Engineer: The target is a bacterial NAD(P)H azoreductase: MKVTKNNKKILVIGGSGKNGSRVVRKLRELNYPAFSTVRKGNIHQPNVRIFEWKDTSTWEAALTDIDSIYIVHPDTSMPEAYTEIKELAEKSVKMGITRLVLLSGRGQQSVIKCEDAIRKSGLEWTIVRSAWFNQNFTEGHFAASIQHGELIFLADTVKEPFVDLEDLTDVIVQCLIDDKHNHHIYEVTGPALHSFEEAVQIIGATTGKPVRYIHADADNYYELLVQHGLSQDLATHMIGAFEEILDGRNANIGDGIEKVLGRPPVLFTTFVKNNFQAAEE

The starting minibinder is: MSSSDAEDDRYLLALLQDLMDERARYDDDGNPVDLIFALIYLMIFVRRHSEGEPITDSSKAAVRAAIPILREMDSDDVDEIIRRLERRL

This is the structural model for those sequences.
Amino acid sequence: MKVTKNNKKILVIGGSGKNGSRVVRKLRELNYPAFSTVRKGNIHQPNVRIFEWKDTSTWEAALTDIDSIYIVHPDTSMPEAYTEIKELAEKSVKMGITRLVLLSGRGQQSVIKCEDAIRKSGLEWTIVRSAWFNQNFTEGHFAASIQHGELIFLADTVKEPFVDLEDLTDVIVQCLIDDKHNHHIYEVTGPALHSFEEAVQIIGATTGKPVRYIHADADNYYELLVQHGLSQDLATHMIGAFEEILDGRNANIGDGIEKVLGRPPVLFTTFVKNNFQAAEE
Amino acid sequence: MSSSDAEDDRYLLALLQDLMDERARYDDDGNPVDLIFALIYLMIFVRRHSEGEPITDSSKAAVRAAIPILREMDSDDVDEIIRRLERRL
């Protein structure tokens, strides 16, 4: 480890999200100049930059004096994501940036185009294909449902290798700071397959408060979303994106954590034990 | 439930709907699915309360889990939404 060689400036696009904020924090703990991003507002902190995907006038200032970028796009299933990532890569070349690390997904056709834009950019690159996060059950889109004791979702019996965000964060940090990860695609998953119903059952068994899992087919899930305020277009888009990947195509375990970190990934059951408490009687 | 509680629920639903419409189209600071799901749950919670369903400990815990997701947004309405939700806790 080079003690005084932490002058590489790293921009984290999506740096306020669940994964991006962890990456920023970890990089700063390692004494790298890490810049988070916000979409708009007055910047009062020198380590926060304005970056808005839909406003290219924000890009040059955000990319100034940056060596590497961690890219978290808000929705790679949207048709404009490819163009936005390609244009960011092209701007990065012009700005003298040397490395891109892309957070990618698994099994989604649109994400492959985004990966290709990164791979064909002429920059050093790493692609990290992540499974569903354990932390979606504690601080993400299932958190409220888990606390309520009922999760309605369109996944039936498909199994996923849920991955811990702490492990994903450690992988991303290594990819950003160590050149040996250049030109690699890592499949970053947890070590075991669980259905969504099984996942909530494990949580309920740990807390002593059962969580009911309700499989909703696409039509019923659409009606639920629209009834509770989602536009018809966005509901259709979200269901289409989920259906594309929730057919069992991702029911396989990747070795990205072992390859990058040299250690086994955190088990979903260990995550649950550490993050949920048994209910008092 | 008082008529001012019912009026308060209607206003809160309108604020939540406005936030859904604005943020579902333009959220780029994080995972927009997290926000959408939090807002959907909160809409369900407020609607059930307006229909006379009692507020349970589990529904309070769920609302408390959704509030941090809302706080990551930069919107004038978020503080008002959170204040109104917290009055029900």

Analyst: All structures and binding outcomes here are computed predictions, not measurements.

Engineer: What does Arg47Ser+Arg48Asn do in the binder's second helix?

Analyst: It is predicted to be neutral, so the starting design remains the reference. Arg47 loses its hydrogen bonds to target Gln227 and His228, and Arg48 its faint contact with target His148. Those interactions appear dispensable here.

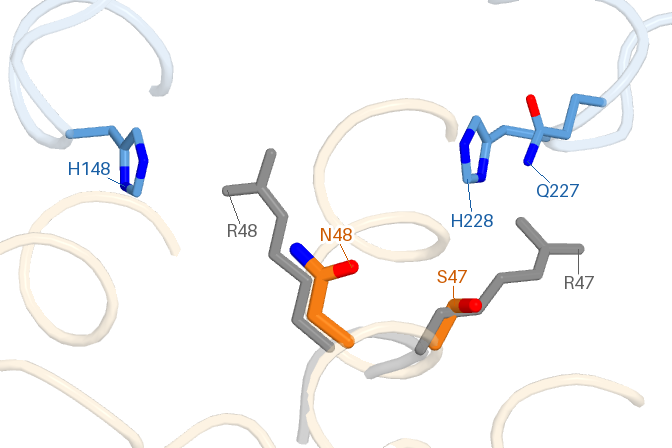
Arg47Ser+Arg48Asn, with old side chains gray, new ones orange, and target His148, Gln227 and His228 blue. Only one of the repeated predictions is pictured each time, with dashes for its possible hydrogen bonds; the text counts only contacts that most of the models share.

Engineer: And Ile40Tyr+Arg48His, in the same helix?

Analyst: That scores below the reference. Ile40 rests against target Leu225, whereas tyrosine meets His228 instead, and His48 makes no lasting contact. The larger, more polar tyrosine may suit this hydrophobic spot poorly, though its effect isn't isolated.

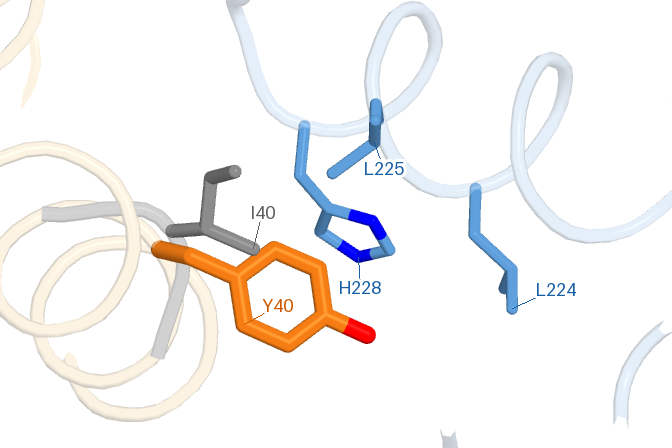
Ile40Tyr with target Leu224, Leu225 and His228.

Engineer: What about Ala66Ser+Asp74Pro, in helix 3 and the following loop?

Analyst: It is computed to be unfavorable. Before and after, these positions only graze target Ala144 and Lys40, respectively. Binder Phe37 loses contact with target Phe242, but the local contacts don't explain why.

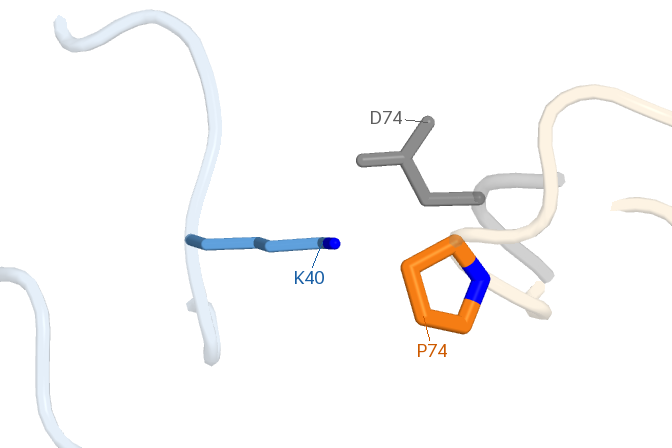
Asp74Pro with target Lys40.

Engineer: How does Ser58Arg+Glu72Arg fare in helix 3?

Analyst: It scores above the reference and is carried forward. Ser58 hydrogen-bonds to the backbone of target His148; the longer arginine reaches the backbones of Ile146, Gln147 and Pro210 and lies against His148 and Lys209. Binder Arg72 merely brushes target Lys18. Arg58's ability to donate hydrogen bonds to carbonyls plausibly explains the gain, but either replacement could contribute.

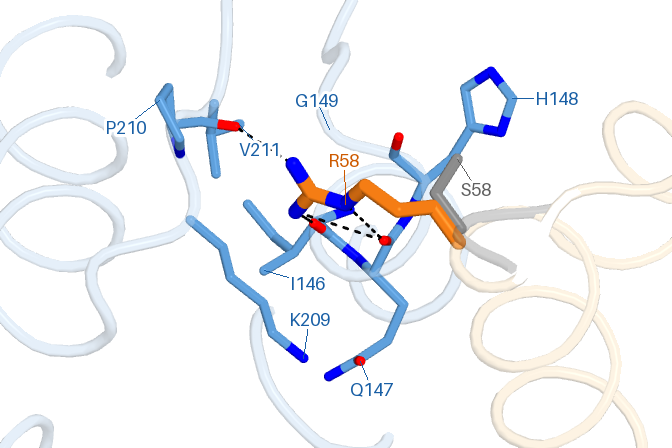
Ser58Arg with target Ile146, Gln147, His148, Lys209 and Pro210.

Engineer: On that reference, what does Asp29Phe+Ala62Asn do?

Analyst: It is predicted to be strongly deleterious. In the loop before helix 2, Phe29 loses aspartate's slight contact with target Gly17. In helix 3, Ala62 nestles against target Ala144, Gln147 and His148, which asparagine hardly engages. An exposed aromatic ring and a polar group in a snug site could both be costly.

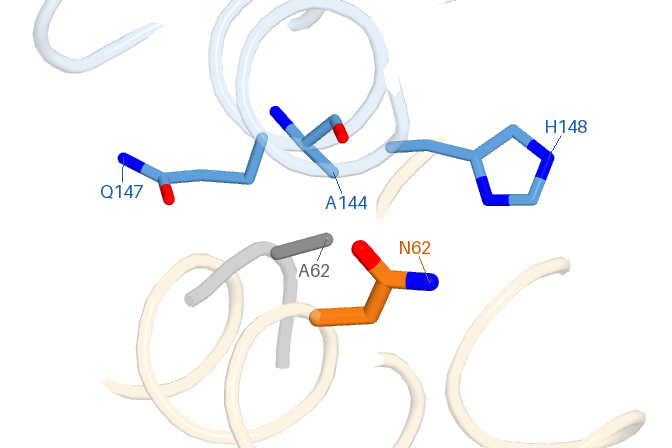
Ala62Asn with target Ala144, Gln147 and His148.

Engineer: What happens with Met20Lys+Asp28Asn+Phe37Leu+Arg72Tyr?

Analyst: It scores far below the reference. Phe37, in helix 2, sits among target His141, Phe142, Phe153, Met238 and Phe242; leucine only skims His141 and Leu225. In helix 1, Lys20 trades methionine's packing against target Gly229 and Leu230 for a backbone hydrogen bond. Asn28 reaches target Gly14 and Tyr72 hydrogen-bonds to target Glu139, but the lost hydrophobic packing probably outweighs these additions.

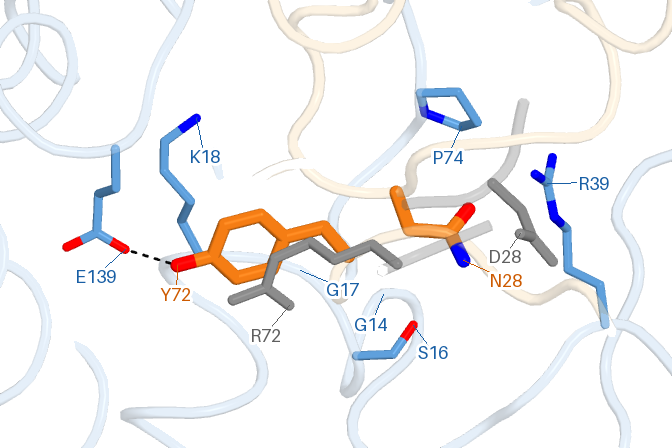
Arg72Tyr+Asp28Asn with target Gly14, Gly17, Lys18, Arg39 and Glu139.

Engineer: And Asp29Pro+Arg48Glu+Arg58Gln+Ala61Ile?

Analyst: This trial is computed to be highly unfavorable. Gln58 still touches target His148 but lacks arginine's hydrogen bonds to the target backbone, a likely cost. Ile61 sits closer to target Gln147 than alanine does, while Pro29 makes only glancing contacts and Glu48 none that persist.

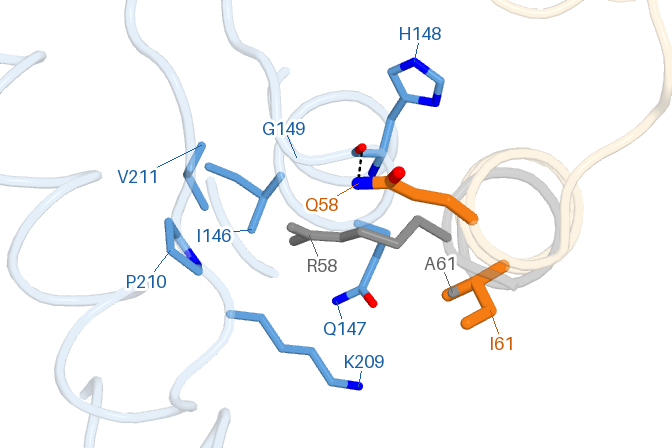
Arg58Gln+Ala61Ile with target Ile146, Gln147, His148 and Pro210.

Engineer: What about Tyr26Arg+Asp27Asn in the loop?

Analyst: It scores about level, so the reference stays. Faint contacts become firmer, Arg26 with target Arg39 and Asn27 with target Pro74. However, the new arginine lies near the target's positive Arg39 and Lys40, so repulsion may offset the packing.

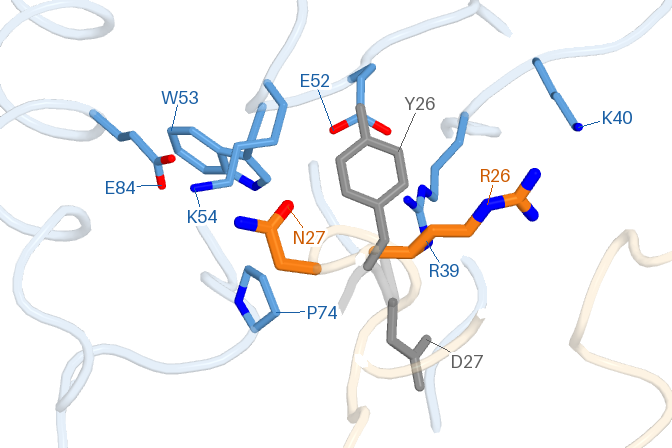
Tyr26Arg+Asp27Asn with target Arg39, Lys40 and Pro74.

Engineer: And Asp27Asn+Gly30Pro?

Analyst: That is predicted to be neutral and isn't kept. Old and new residues alike only skim the surface around target Pro74. The loop seems to tolerate a rigid proline without gaining a firm contact.

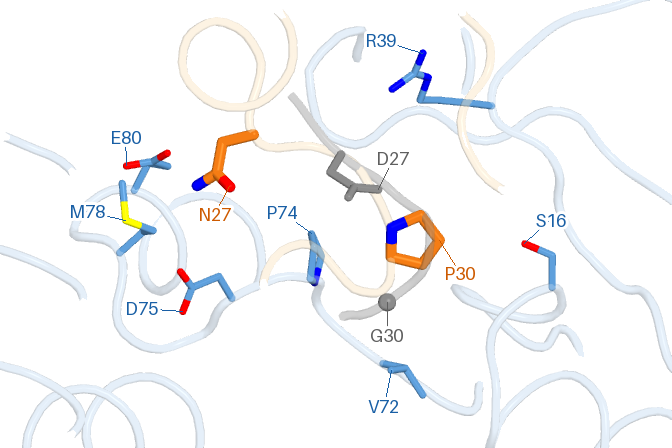
Gly30Pro+Asp27Asn with target Ser16, Pro74 and Met78.

Engineer: How does Met20Leu+Asp21Leu+Phe37Met+Ala62Asn compare?

Analyst: It scores far below the reference, and the binder shifts position. Both leucines move from target Gly229 to Leu234. Met37 retains target His141 and Phe153 but loses Phe142, Met238 and Phe242, and Asn62 gives up alanine's packing. New hydrophobic contacts from helix 1 apparently cannot compensate.

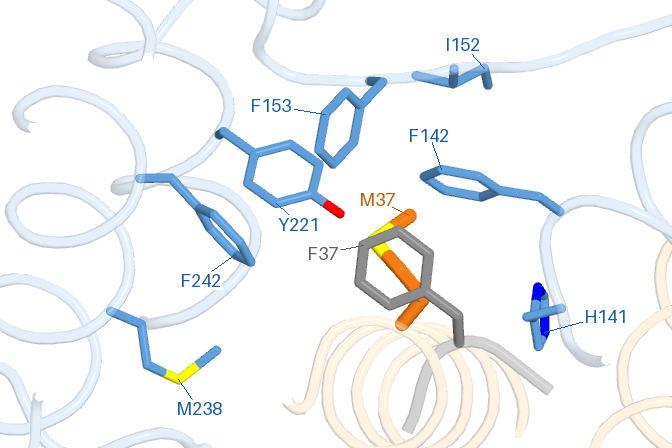
Phe37Met with target His141, Phe142, Phe153, Met238 and Phe242.

Engineer: What does Arg23Tyr+Tyr26Arg do, in helix 1 and the loop?

Analyst: It is computed to be neutral, leaving the reference unchanged. Tyr23 removes a positive charge near target Arg39 and finds no stable partner, while Arg26 introduces one near target Arg39 and Lys40. The repulsion may simply be relocated.

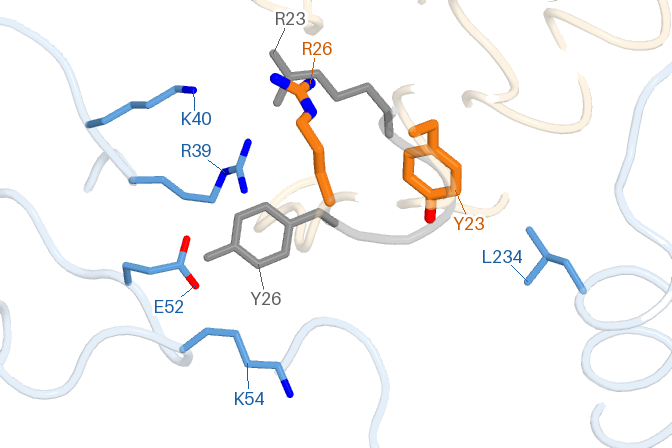
Tyr26Arg+Arg23Tyr with target Arg39 and Lys40.

Engineer: And Arg48Pro+Ala61Ile?

Analyst: It is predicted to be markedly deleterious. Arg48 has little contact to lose, but proline may distort helix 2: neighboring Arg47 lets go of target His228. Ile61 presses against target Gln147, while Arg58 loses its hydrogen bond to target Ile146. Both trials containing Ile61 fare badly, so its bulk is also suspect.

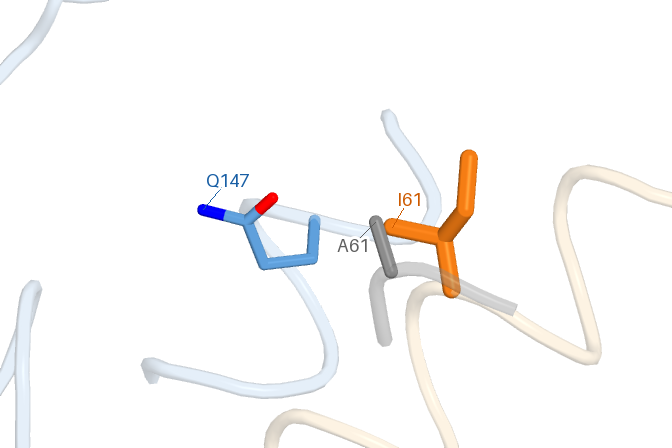
Ala61Ile with target Gln147.

Engineer: What about Tyr26Trp+Val33Gln+Ile36Leu+Ala62Trp?

Analyst: That is computed to be very unfavorable. Trp26 gains contact with target Leu234, Gln33 adds target Phe242, and Leu36 keeps isoleucine's partners, but Trp62 loses target Gln147. Binder Gln17 also parts from target Gly229. Crowding at position 62 or a polar Gln33 among hydrophobic residues could be responsible.

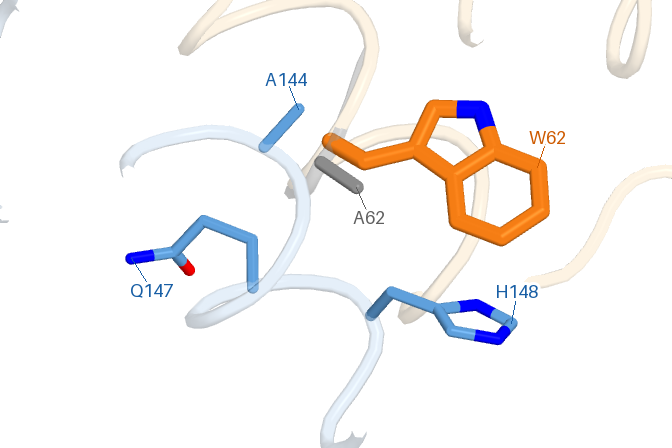
Ala62Trp with target Ala144, Gln147 and His148.

Engineer: How do the loop replacements Asp27Asn+Gly30Pro+Asn31Asp+Met73Tyr fare?

Analyst: They are predicted to be beneficial and give the new reference. Where Asn31 only brushes target Lys18, Asp31 forms a salt bridge with it and hydrogen-bonds to its backbone. Pro30 settles against target Ser16 and Gly17, and Asp28 gains a hydrogen bond to target Trp53's backbone. Asn27 stays peripheral and Tyr73 has no lasting contact. Since Asp27Asn+Gly30Pro alone is neutral, Asp31's charge is the likeliest cause, perhaps helped by proline.

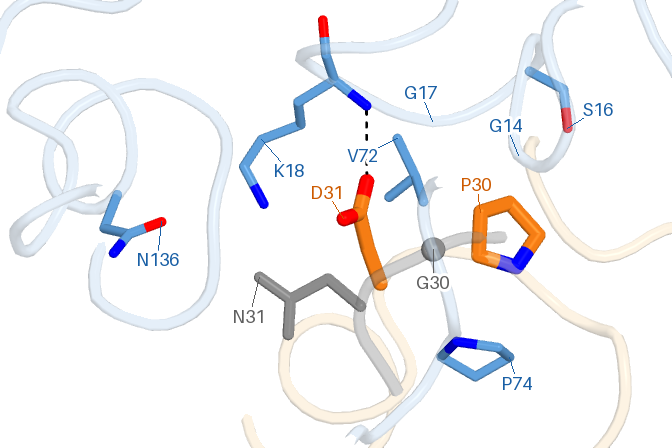
Asn31Asp+Gly30Pro with target Ser16, Gly17 and Lys18.

Engineer: Which design is best overall?

Analyst: This reference, which scores above the start and carries Asp27Asn+Gly30Pro+Asn31Asp+Ser58Arg+Glu72Arg+Met73Tyr, with a confidently predicted interface: MSSSDAEDDRYLLALLQDLMDERARYNDDPDPVDLIFALIYLMIFVRRHSEGEPITDRSKAAVRAAIPILRRYDSDDVDEIIRRLERRL

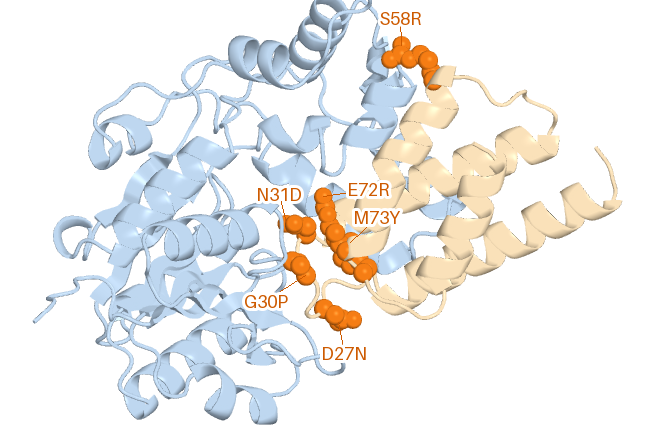
The final complex, with target pale blue, binder pale orange and side chains that differ from the start as orange spheres.

Engineer: What does this target want from a binder?

Analyst: The predictions favor a hydrophobic center: aromatic Phe37 among the target's phenylalanines, with Met20, Ile36 and Ile40 against its leucines. Around it, they favor a long hydrogen-bond donor, Arg58, a small Ala62, and an acidic Asp31 facing target Lys18. Binder Asp34 and Tyr41 hydrogen-bond to target His141 and His148, respectively, though no trial replaces them.

They disfavor designs with leucine or methionine at binder position 37, tyrosine at 40, larger residues at 61 or 62, or proline at 48, and show no gain from arginine near target Arg39. Because every trial combines replacements, these single-position preferences remain inferences.